Q: The target is the enamine deaminase RidA from Nocardiaceae: MSITAANVNGIADAQSPYPAYVQDQQNIYVSGQVAFDDDGNIVGEGDPAKQTEVAIDRLARVLAAAGSDLDHVVSTTVYLTSADFGSEMNRVWRKKFGQHRPARATVIAGLLDDRLMVEITAIAVAFTKDSE

The starting antibody Fv is: VH: EVQLVQSGAEVKKPGSSVKVSCKASGGNFGIYAFSWVRQAPGQGLEWMGGILIANGLTNYAQKFQGRVTITADESTSTAYMELSSLRSEDTAVYYCARDNLGVSSGSDSSVSWGQGTLVTVSS VL: NFMLTQPHSVSESPGKTVTISCTRSSGSIGRHYVYWYQQRPGSAPTTVIYRGSNRPSGVPDRFSGSIDSSSNSASLTISGLKTEDEADYYCQSINRRSLISVFGGGTKLTVL

A model of the two together, with the target as the first chain:
Amino acid sequence: MSITAANVNGIADAQSPYPAYVQDQQNIYVSGQVAFDDDGNIVGEGDPAKQTEVAIDRLARVLAAAGSDLDHVVSTTVYLTSADFGSEMNRVWRKKFGQHRPARATVIAGLLDDRLMVEITAIAVAFTKDSE
Amino acid sequence: EVQLVQSGAEVKKPGSSVKVSCKASGGNFGIYAFSWVRQAPGQGLEWMGGILIANGLTNYAQKFQGRVTITADESTSTAYMELSSLRSEDTAVYYCARDNLGVSSGSDSSVSWGQGTLVTVSS
Amino acid sequence: NFMLTQPHSVSESPGKTVTISCTRSSGSIGRHYVYWYQQRPGSAPTTVIYRGSNRPSGVPDRFSGSIDSSSNSASLTISGLKTEDEADYYCQSINRRSLISVFGGGTKLTVL
Repeated sequence: MSITAANVNGIADAQSPYPAYVQDQQNIYVSGQVAFDDDGNIVGEGDPAKQTEVAIDRLARVLAAAGSDLDHVVSTTVYLTSADFGSEMNRVWRKKFGQHRPARATVIAGLLDDRLMVEITAIAVAFTKDSE
Repeated sequence: EVQLVQSGAEVKKPGSSVKVSCKASGGNFGIYAFSWVRQAPGQGLEWMGGILIANGLTNYAQKFQGRVTITADESTSTAYMELSSLRSEDTAVYYCARDNLGVSSGSDSSVSWGQGTLVTVSS
Repeated sequence: NFMLTQPHSVSESPGKTVTISCTRSSGSIGRHYVYWYQQRPGSAPTTVIYRGSNRPSGVPDRFSGSIDSSSNSASLTISGLKTEDEADYYCQSINRRSLISVFGGGTKLTVL
């Protein structure tokens, strides 16, 4: 039995209906990330580049807590509220992922607050365990 | 862009404790990992321990286990290292260093070092 | 329980190339991140290589890092040596999962 669910400070807590991530052996399933600060306030309103930056930084925070990083992301889904945000999202994406290119679906969808422009889900692989 | 500013030099007596602070400005504190590293006069760098901010994970070098405590306060963006039961051999410059472990290797990010804190242990 | 072994000192003339080795005594060097730091007398260390071969902004491209799995070692190579490169250089191995790490003993680089 190796399935665990975990919270991460500023991302999800005991009151949240979902954890920050679920881990099954080496696989890490990260809940959707949006542009919240640690208090749950939306940041980067009207700014899809800023919202992408914050969403990816929150993904990185969850991955660090799970013993992984952005270089170990294998699959992603990006939800945009408008196709017009695609180029700015891609610019930030390239900066954040560097030479790593995870699989990605990008789709147009409504988000739960109309100020949100970008949401990102991810599946990553944990670092190989070592007794060190 | 990210600066680490440590607390000032301290003079301590054997048997006492010291707590060194490391305040980070800029960047996203929640994705940092902090290491504490010391350097005795004329000696090399020695890792003491570290903390991952995202989940509070801490680990210490075996040599310091039981004497060192590393903590952080997200509200002030500050990491701390406390070393107890001080001896003259603990006289050293103590550094904090910060890494972004969750980010990509290709991102514009690197390890940053604080300026160092001299701790002198003498009677 | 492992050590990182560096030569105690190296020297070379301005304009030439020097390589500083960092050999891991047990376990694979390639399974962990390797960092390289420069330290001038009286100053805090600065990072010249992170995560094996990456160079921070502001570090000249004449600094490069590499990993050789067959010798279980990392190397810092400095080409086009300048007198300002005279410093102590440390390697570090860090376990990204546990944060546990070890420093090499350091190498004094003299530029003749």

A: All structures and effects on binding described here come from computational prediction, not from laboratory measurement.

Q: Numbering sequentially along the heavy chain (HC) and light chain (LC), would the LC G30→S variant be a stronger or a weaker candidate for binding?

A: Stronger, the prediction suggests, and it becomes the running best. Neither glycine nor serine at this CDR-L1 position keeps in contact with the target, so the contacts don't explain the gain.

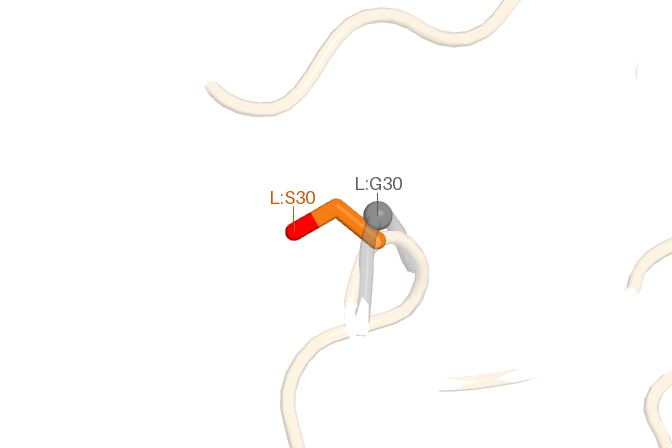
LC G30→S, with the old residue gray and the new orange; target residues, blue in close-ups, are too distant to appear here. Here and below, any dashes link polar atoms that lie close in one sampled model; a bond that most other predictions lack is treated as absent in the text.

Q: Rate HC G102→V: helps, hurts, or neutral?

A: It is predicted to hurt badly. This CDR-H3 glycine makes a backbone-to-backbone hydrogen bond with target L70, and with valine the antibody cannot be placed reliably. Such a close approach probably leaves no room for a branched side chain.

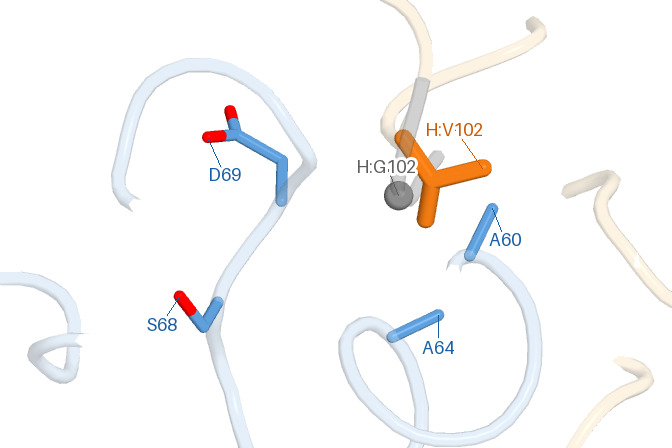
HC G102→V with target A60, A64, S68 and D69.

Q: True or false: compared with the running best, HC G102→M changes binding very little.

A: False; predicted binding deteriorates sharply, again without a trustworthy bound structure. Methionine is flexible and unbranched, so the trouble seems to be bulk itself.

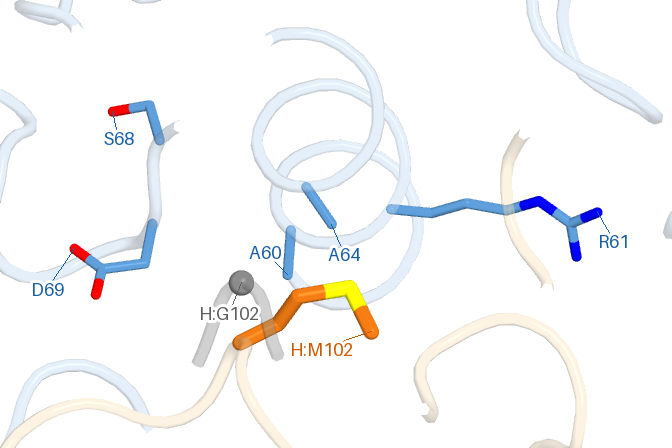
HC G102→M with target A60, R61, A64, S68 and D69.

Q: Would HC S105→L make a stronger or a weaker candidate?

A: Far weaker, by prediction. This CDR-H3 serine hydrogen-bonds to target D71 through both backbone and side chain. The leucine variant's placement is uncertain, but a large hydrophobic group would plausibly sit poorly against that carboxylate.

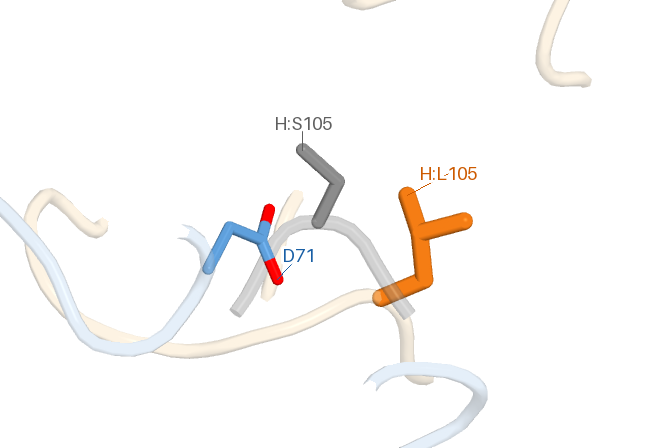
HC S105→L beside target D71.

Q: Does HC S107→E help, hurt, or do neither?

A: It hurts modelled binding. The CDR-H3 serine only grazes target K95 and K96, whereas glutamate forms a salt bridge with K96. HC S104 gains a hydrogen bond to that lysine's backbone but loses one to target D71. Packing also disappears between HC I31 and target A60, and between LC H32 and target D130. The new charge pair apparently doesn't repay those losses.

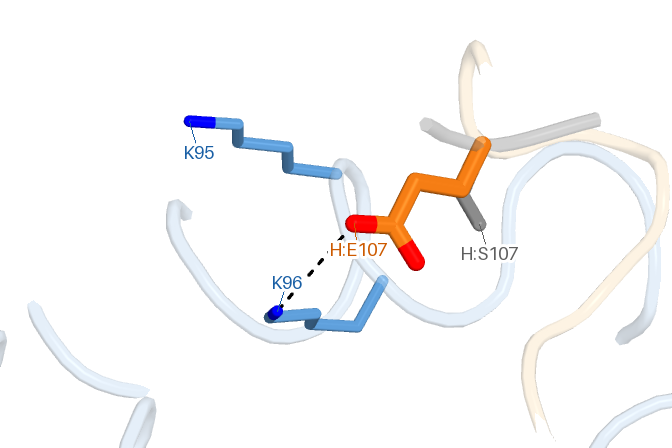
HC S107→E with target K95 and K96.

Q: True or false: LC Y33→I makes little difference.

A: False; binding is expected to deteriorate. The CDR-L1 tyrosine hydrogen-bonds to target D69, while isoleucine, shorter and lacking a hydroxyl, makes no lasting contact. LC R96 picks up a salt bridge with D69, but LC R97 loses its hydrogen bond to the backbone of target F127, and LC H32 no longer rests against target D130.

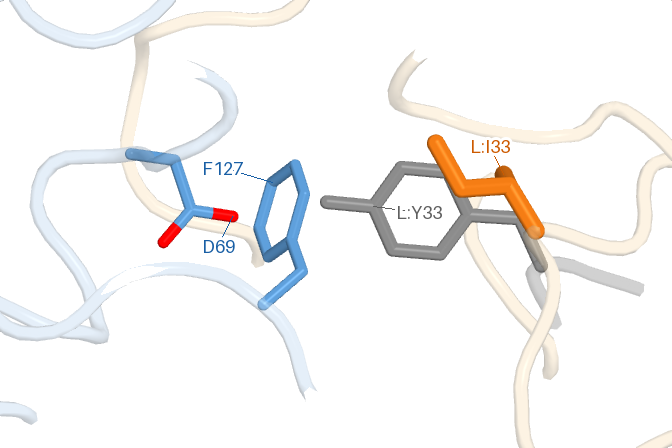
LC Y33→I with target D69 and F127.

Q: Is the HC G30→I variant a stronger or a weaker candidate?

A: Weaker, as computed. Isoleucine in CDR-H1 lies against target R61, which glycine only brushes. However, neighbouring HC I31 comes off target A60, and LC H32 loses a hydrogen bond to target D130. The added bulk may disturb how the antibody sits.

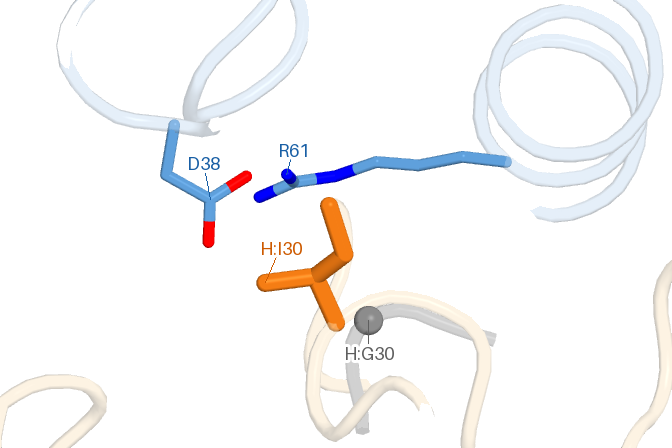
HC G30→I with target D38 and R61.

Q: Rate HC L57→N + HC D99→M + LC L99→I: helps, hurts, or neutral?

A: Helps, in the prediction, so all three join LC G30→S in the running best. They lie in CDR-H2, CDR-H3 and CDR-L3 respectively, and none consistently touches the target before or after. The new contact is elsewhere, between LC R97 and target G67. The effect may be indirect, and no single edit can take the credit.

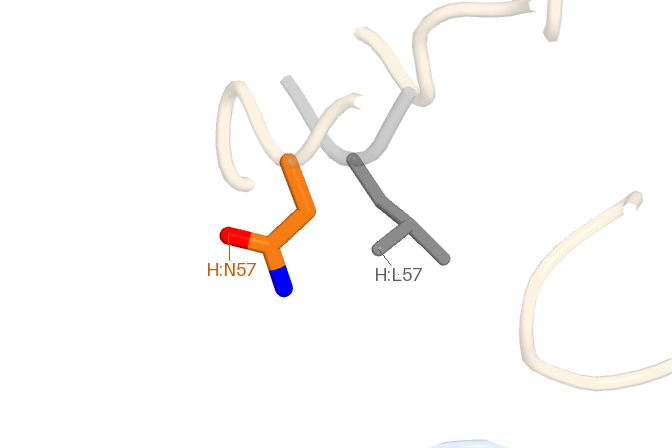
HC L57→N, with no target residue near enough to show.

Q: True or false: HC G30→E + HC A54→T + HC V103→I leaves binding much as it is.

A: False; computed binding deteriorates greatly. Glutamate gives up glycine's faint contact with target R61. Threonine in CDR-H2 keeps alanine's backbone hydrogen bond with target N9 and its packing against R61 and A65. Isoleucine in CDR-H3, like valine, just skims target A60, D69 and L70.

The clearer losses are elsewhere: HC I31 leaves target A60, HC N55 stops packing against target A65, and framework HC E74 loses its salt bridge with target R61. The fit along this target helix seems disturbed, though the responsible edit can't be singled out.

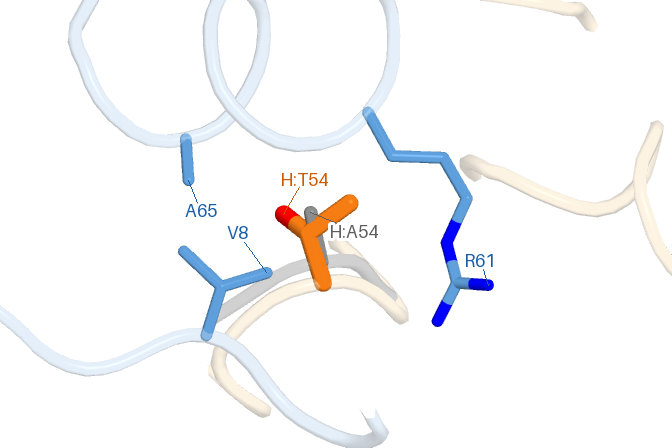
HC A54→T with target V8, R61 and A65.

Q: Would LC R97→K be stronger or weaker?

A: Neither; it is predicted to be about equivalent, and the running best keeps arginine. Both residues reach from CDR-L3 to lie against target G67. Only arginine hydrogen-bonds to the backbone of target F127, which suggests that bond adds little.

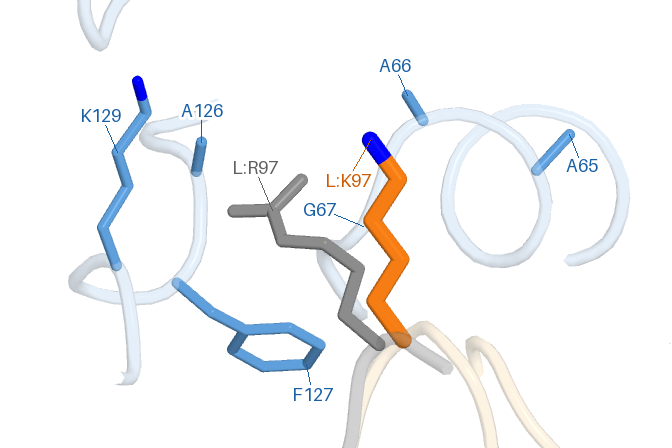
LC R97→K with target residues including A66, G67 and F127.

Q: Is HC I31→E helpful, harmful, or neutral?

A: Harmful to predicted binding. The CDR-H1 isoleucine nestles against target A60 and R61, whereas glutamate puts a negative charge near target D57, probably repelling it. The HC E74 salt bridge with target R61 goes, as do the HC S104 hydrogen bonds to target D71 and F97. New hydrogen bonds, from the HC I53 and A54 backbones to target N9 and from HC S104 to target K96, apparently don't compensate.

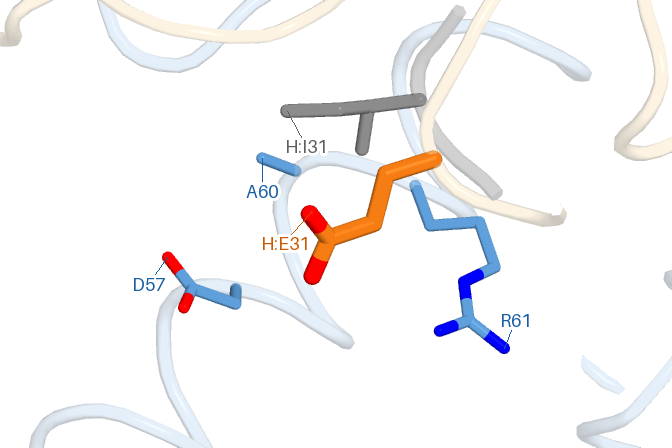
HC I31→E with target D57, A60 and R61.

Q: True or false: HC G106→S hardly changes binding.

A: False; modelled binding improves, and the edit enters the running best. Glycine here in CDR-H3 has no stable partner, while serine sits against target Q99 and hydrogen-bonds to its backbone. A small hydroxyl side chain seems to add an attachment point without crowding the loop.

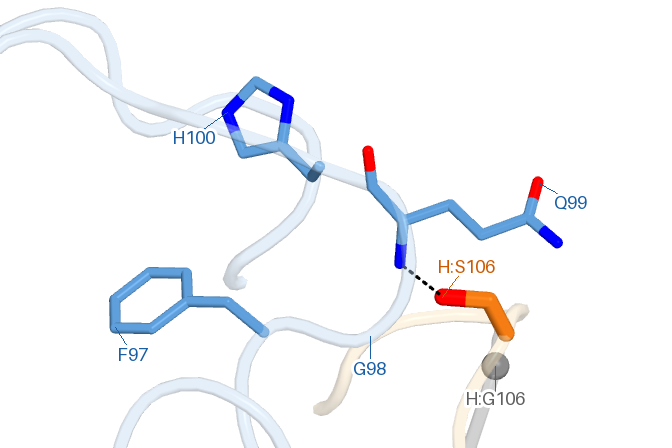
HC G106→S with target F97, G98, Q99 and H100.

Q: Would HC N28→H + HC G102→L + LC R31→D be a stronger or a weaker candidate?

A: Much weaker, according to the prediction. Beforehand, HC N28 in CDR-H1 lightly touches target D57, HC G102 bonds with target L70, and LC R31 in CDR-L1 leans on target D130. Afterwards, the complex is too uncertain to read contacts from. Leucine is a likely culprit, given valine and methionine at that position, but an aspartate near target D130 could also repel, and this variant isolates none of the edits.

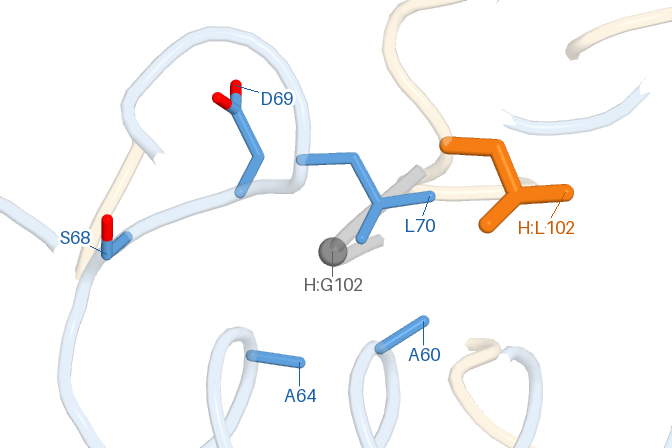
HC G102→L laid onto the earlier design's pose, with target A60, A64, S68, D69 and L70.

Q: Rate HC S105→T: helps, hurts, or neutral?

A: It hurts predicted binding severely. In the running best, serine now holds target D71 only through a backbone hydrogen bond. Threonine keeps that and adds a side-chain bond, so the contacts don't account for the drop. Since leucine also fares badly, the position may tolerate little beyond serine's size.

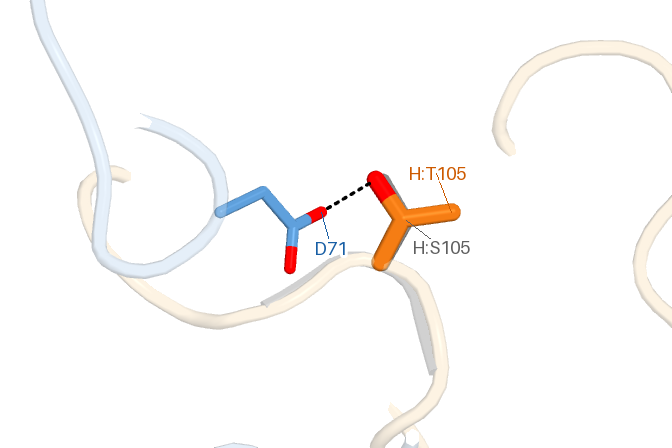
HC S105→T beside target D71.

Q: Which design is best overall?

A: The one carrying LC G30→S + HC L57→N + HC D99→M + LC L99→I + HC G106→S. It is predicted to bind far better than the start, with a confidently modelled interface. Its sequence is: VH: EVQLVQSGAEVKKPGSSVKVSCKASGGNFGIYAFSWVRQAPGQGLEWMGGILIANGNTNYAQKFQGRVTITADESTSTAYMELSSLRSEDTAVYYCARMNLGVSSSSDSSVSWGQGTLVTVSS VL: NFMLTQPHSVSESPGKTVTISCTRSSGSISRHYVYWYQQRPGSAPTTVIYRGSNRPSGVPDRFSGSIDSSSNSASLTISGLKTEDEADYYCQSINRRSIISVFGGGTKLTVL

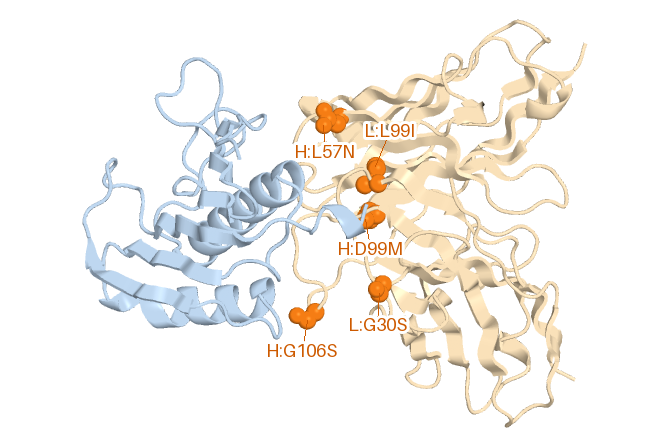
The final complex, with the target pale blue, the antibody pale orange and side chains that differ from the start as orange spheres.

Q: What does this target want from a binder?

A: The predictions favor small residues where CDR-H3 meets the target: glycine at HC 102 against the backbone of target L70, and serines at HC 104, 105 and 106 hydrogen-bonding with target D71, F97 and Q99. Around these, they favor hydrophobic HC I31 on target A60 and R61, and the hydrogen-bonding LC Y33 at target D69. Salt bridges from HC E74 to target R61 and from LC R51 to target D69 support the modelled interface, as does packing of HC A54 and N55 against target A65 and of LC R96 against target F127. Either arginine or lysine serves at LC 97.

The predictions disfavor extra bulk at HC 30, 102 or 105, negative charge near target D57, and new contacts gained at the expense of existing ones, as with glutamate at HC 107.